The target is a bacterial PLP-dependent cysteine synthase family protein.

Target sequence: MPLVTRVTDLIGRTPLFELAATSTGTRLLLKLEQFNPTGAAKIRMAREMVLDAERRGLLASGGHIIESTSGNTGLGLAVVAAERGYRFTAVVDHHACKDKLRAMRAMGAELVYVADDGDDNLATTAREDHAEAMAAARPDAYFTEQHNNDANAVGYYAVAEELLEDVERVDI

Starting binder sequence: GYHITPRRATAADIAAHRRILRDAARAAGYDDPDELDLGNLILVVLDLPADRLRFLVIDDDDLDDDDAADAEVVEITRDDDDDQ

All structures and binding outcomes described here come from computation, not from measurement.

With the starting binder as the parent sequence, what does L43N in its second strand do?

Prediction: The modelled interface is about as good as before, so the parent sequence stays. Leucine only grazes target L29 and L30, and asparagine sits just as loosely near target K31, E33 and A41. There is probably little packing to lose.

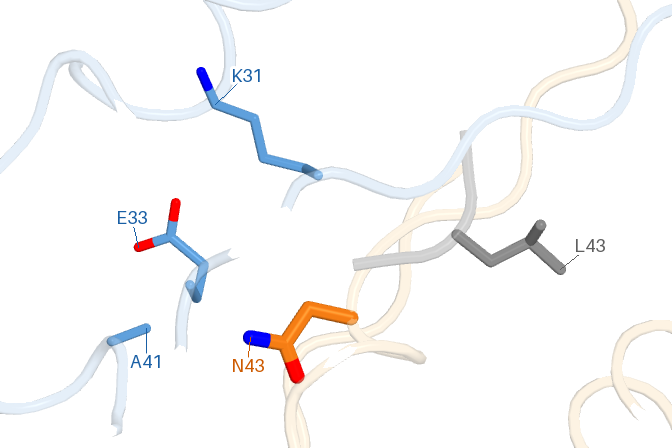
L43N near target K31, E33 and A41, with the old binder overlaid on the new pose, the old side chain gray, the new one orange and target residues blue. Dashes in these pictures mark polar contacts in a single prediction; some don't hold up in repeat predictions, and the text doesn't count them.

How does the binder respond to L46K, farther along that strand?

Prediction: Predicted affinity hardly moves, and the substitution is not kept. Lysine retains the backbone hydrogen bond to target R27 and the packing against target V167. It gives up packing on R27 but forms a salt bridge with target D171, which may be an even trade.

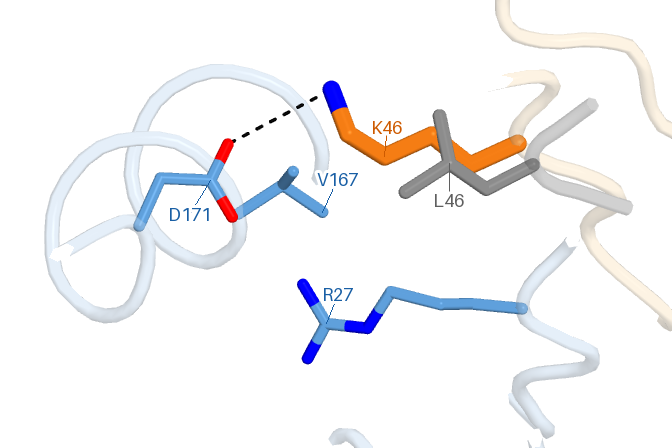
L46K beside target R27, V167 and D171.

What follows from D70A in the binder's acidic loop?

Prediction: This variant is expected to bind about as well as the parent sequence, which is retained. Aspartate hydrogen-bonds to target H147 and, through its backbone, to target K42. Alanine only brushes them, suggesting that these bonds bring little net benefit.

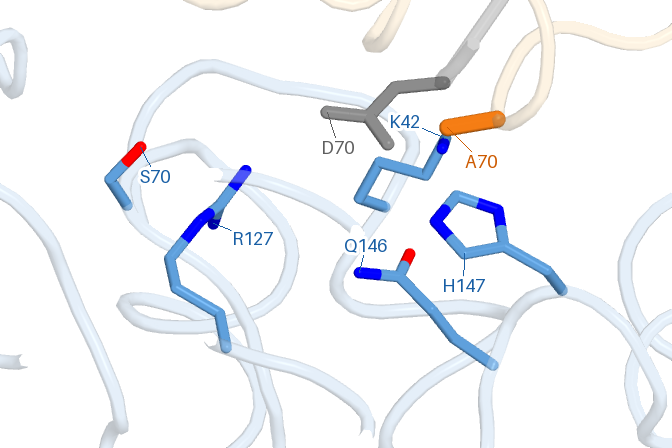
D70A with target K42, S70, R127, Q146 and H147.

What is the effect of A24G in the binder's helix?

Prediction: A24G is predicted to strengthen binding and enters the parent sequence. Alanine lies against target L19, whereas glycine makes only glancing contact. Binder A28 and Y30 now pack against L19, so removing the methyl group may let the helix settle onto this hydrophobic spot.

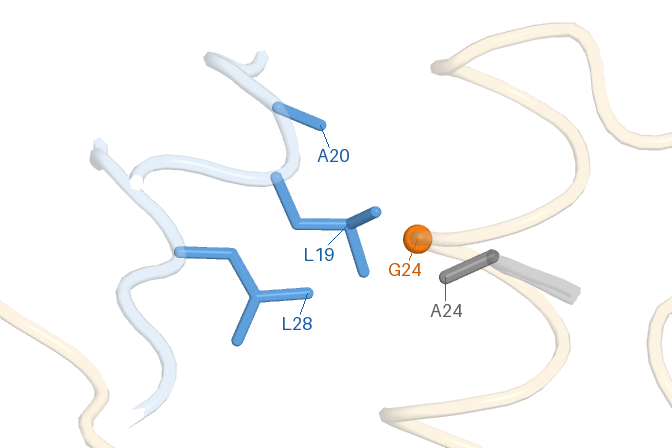
A24G facing target L19, A20 and L28.

How does P6Q, in the binder's first strand, compare with the parent sequence?

Prediction: Predicted affinity is much the same, and proline stays. Packing here shifts from target A153 to Y156. Binder Y30 leaves target L19, and binder D61 loses its salt bridge to target K100, with no evident net cost.

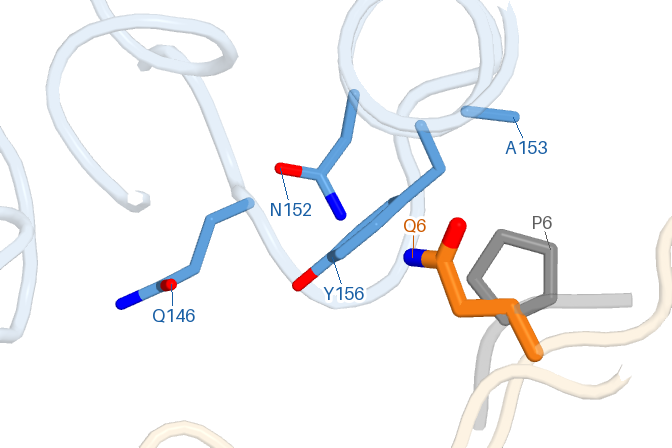
P6Q among target Q146, N152, A153 and Y156.

What happens when G24M in the helix is paired with V44I in the second strand?

Prediction: The modelled interface deteriorates, and both substitutions are dropped. In the parent sequence, G24 sits near target L19, while V44 pairs with the backbone of target L29 and packs against target L29 and L163. The variant cannot be placed reliably. Added bulk could crowd either site, but neither substitution can be blamed alone.

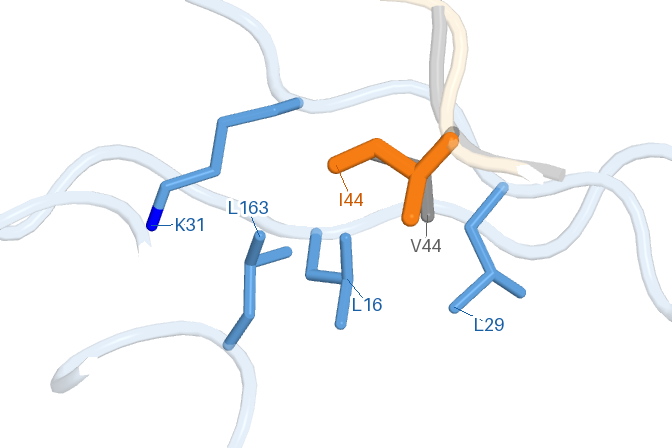
V44I with target L16, L29, K31 and L163.

What does V44P do on its own?

Prediction: Expected binding is essentially unchanged, and valine stays. Proline has no amide hydrogen, and the backbone bond to target L29 disappears, as does that between binder L46 and target R27. The ring nestles against target L29, L30, K31 and L163, which may compensate.

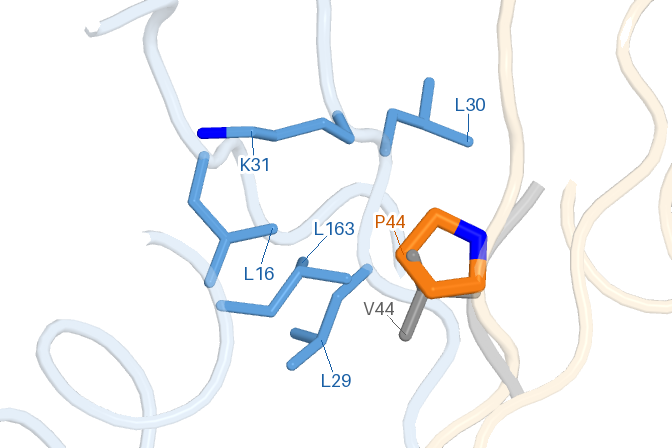
V44P amid target L16, L29, L30, K31 and L163.

How does R78P in the binder's fourth strand fare?

Prediction: The modelled interface holds level, and the parent sequence is unchanged. Arginine only skims target L164, and proline has no lasting target contact, consistent with a peripheral position.

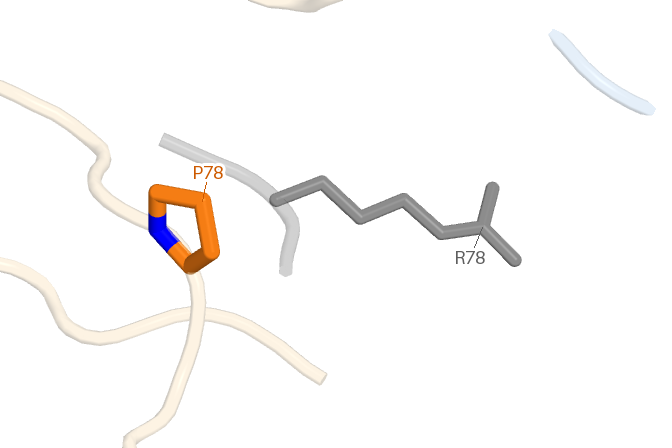
R78P in overlaid binders, with no target residue close enough to draw.

What do A28I in the helix and D60F in the acidic loop do together?

Prediction: Predicted affinity is lower, and neither is kept. Binder A28 rests on target L19, and binder D60 lightly touches target N72 and K100. The variant's pose is too uncertain to reveal a cause, though crowding near L19 or loss of charge near K100 could contribute.

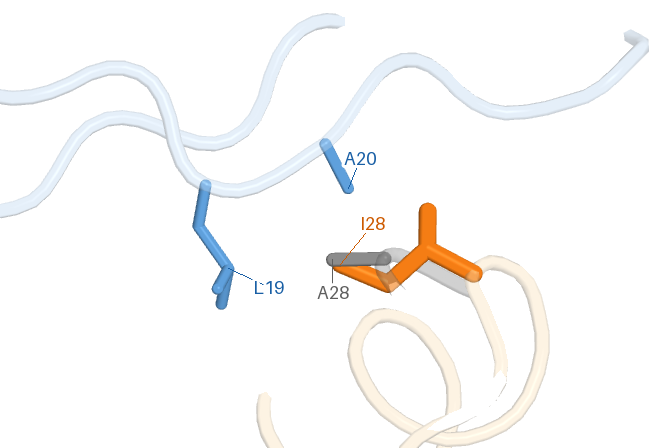
A28I near target L19 and A20.

What comes of L46M in the second strand?

Prediction: The variant is expected to bind about equally well and is set aside. Like leucine, methionine makes a backbone bond with target R27 and lies against target L29 and V167. One hydrophobic side chain appears to stand in for the other.

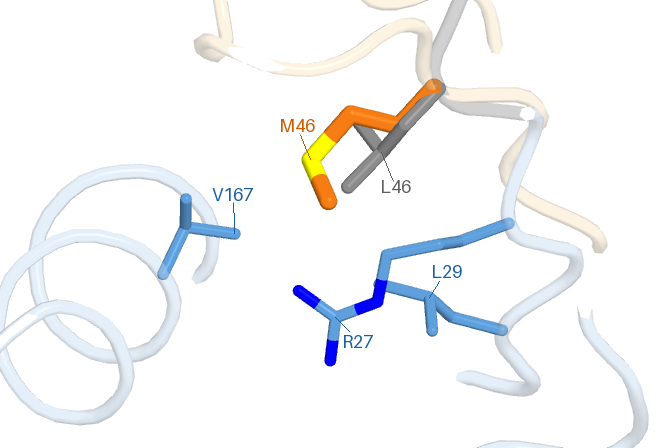
L46M next to target R27, L29 and V167.

What is the combined effect of I4W in the first strand, G24Y in the helix and F55I in the third strand?

Prediction: Together they are predicted to weaken binding, and none is kept. Binder I4 rests on target Y156 and Y157, and binder F55 on target L163, but no trustworthy pose emerges for the variant. A large residue at 24 again accompanies a setback, which fits a shortage of room, although either strand substitution could be responsible.

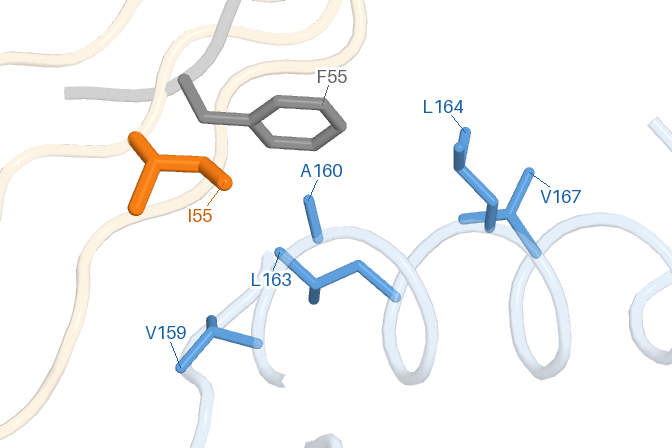
F55I opposite target V159, A160, L163, L164 and V167.

What happens when L43E puts a charge in the second strand?

Prediction: Predicted affinity stays about level, and leucine is retained. Here leucine packs against target L28, while glutamate makes only faint contact with target L29 and L30. As with asparagine, this suggests that position 43 need not be hydrophobic.

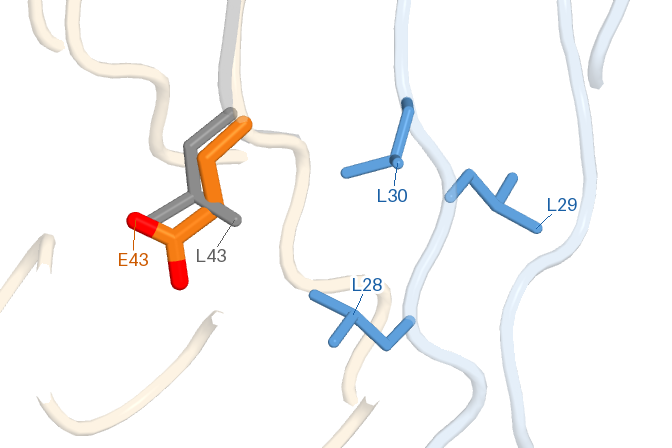
L43E alongside target L28, L29 and L30.

How does the binder fare with N40Q, just before the second strand, together with L46Y?

Prediction: Predicted affinity is far higher, and both join the parent sequence. Glutamine preserves the backbone bonds with target E33 and Q34. Tyrosine keeps the backbone bond to target R27 and contact with target V167, but packs against R27 in place of target L29. Binder L48 and P49 gain contact with target G25. An aromatic ring against the arginine may secure this end of the strand, but the gain belongs to the pair, since neither is tested alone.

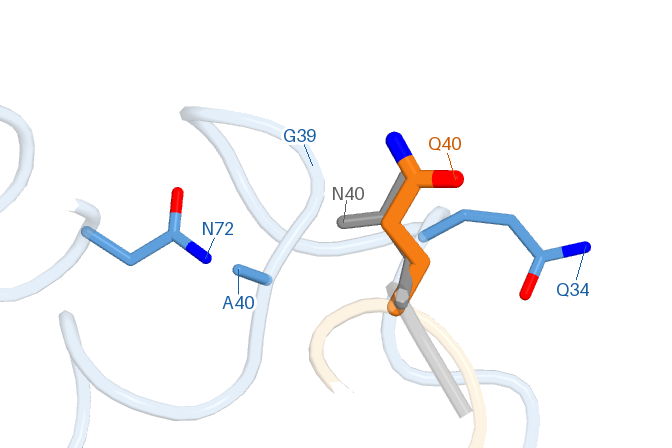
N40Q near target Q34, G39, A40 and N72.

What does D65A do in the acidic loop?

Prediction: It makes no real difference to the modelled interface and is not adopted. Neither residue holds a steady contact with the target, so this charge seems to matter little.

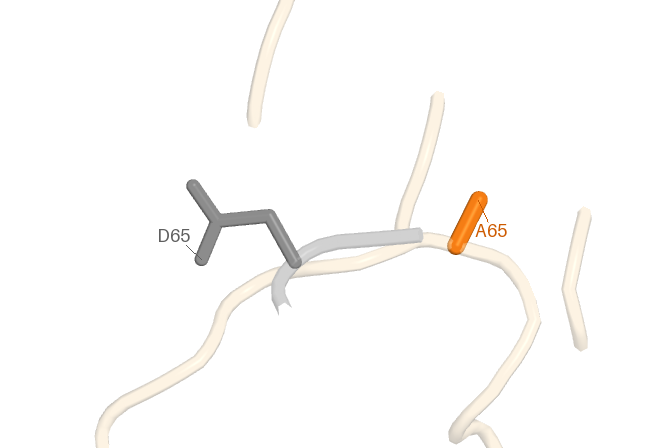
D65A in superimposed binders, with no target residue within drawing range.

What about D66P at the neighboring position?

Prediction: The modelled interface improves, and P66 is carried forward. Neither residue engages the target steadily, but binder D59 gains hydrogen bonds to target T73. Proline restricts backbone motion and may favor a loop shape that presents D59 to the target.

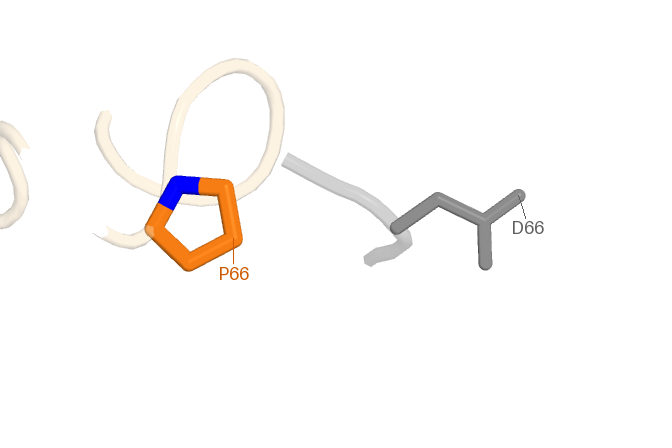
D66P in overlaid binders, with no target residue near enough to show.

What results from combining P6L in the first strand, L53M in the third and D70G in the acidic loop?

Prediction: This variant is expected to be a stronger binder and becomes the parent sequence. Proline at this stage touches target Y157, whereas leucine spans target A153, Y156 and Y157. Methionine packs against target V167, which binder L53 scarcely reaches. Glycine exchanges the aspartate's salt bridge with target K42 and packing on target H147 for a backbone bond to K42. Binder G39 and D60 gain hydrogen bonds to target N72. Fuller hydrophobic coverage and a more adaptable loop are both plausible causes, but cannot be separated.

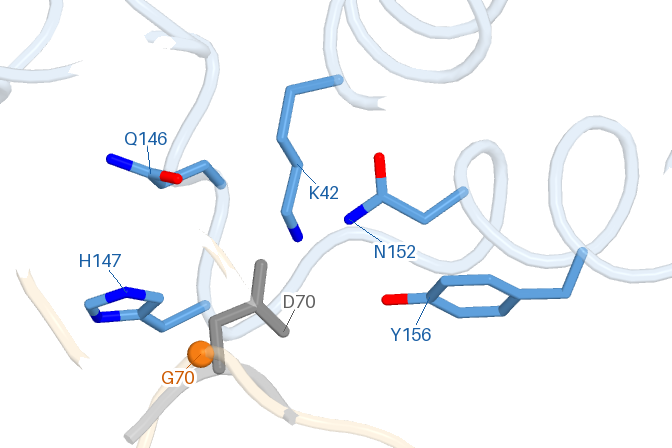
D70G with target K42, Q146, H147, N152 and Y156.

How do L41I in the second strand and the loop substitutions L48P and A69Q act together?

Prediction: Predicted binding is little changed, so none is adopted. Position 41 shifts from target L32 to L30, and glutamine rests on target H147 as alanine does. Proline keeps contact with target R27 but loses the backbone bond and packing with target G25. New packing of binder M53 against target L163 and L164 may offset that.

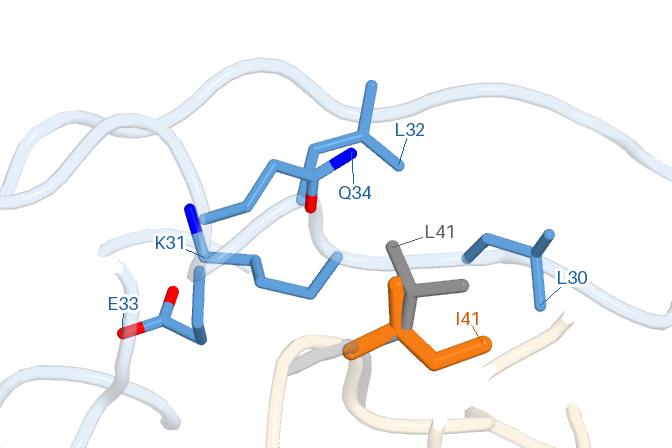
L41I beside target L30, K31, L32, E33 and Q34.

The best design overall carries P6L, A24G, N40Q, L46Y, L53M, D66P and D70G. Its interface is confidently modelled, and its predicted affinity is far higher than at the start.

Final binder sequence: GYHITLRRATAADIAAHRRILRDGARAAGYDDPDELDLGQLILVVYDLPADRMRFLVIDDDDLDDPDAAGAEVVEITRDDDDDQ

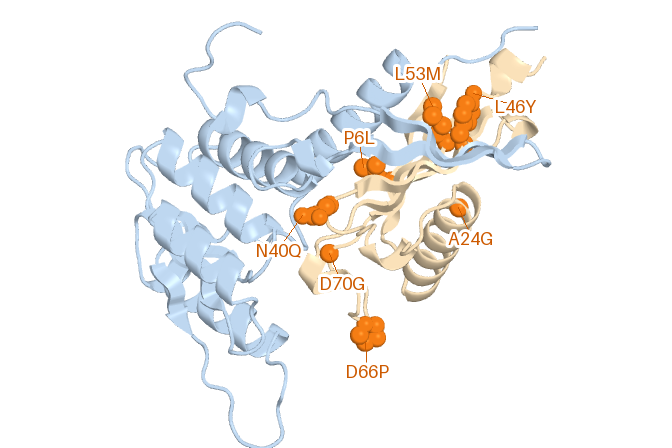
The final complex, with the target pale blue, the binder pale orange and side chains that differ from the start as orange spheres.

For this target, the predictions favor a binder whose residues 40 to 48 pair backbone to backbone with the target stretch from G25 to Q34. Binder Q40 with an aromatic Y46 gives the largest predicted gain, whereas lysine or methionine at 46 adds nothing clear. Hydrophobic side chains at binder positions 4, 6, 53, 55, 57, 74 and 76 cover the target surface from A153 to V167. In the binder's acidic loop, aspartates at 59 to 61 meet target G71, N72, T73 and K100, possibly helped by binder P66 and G70. Binder positions 43, 65 and 78 tolerate the substitutions tried.

The predictions also favor glycine at binder position 24, with binder A28 and Y30 against target L19. They argue against bulk at binder position 24 and against A28I with D60F, although both warnings rest on combined substitutions.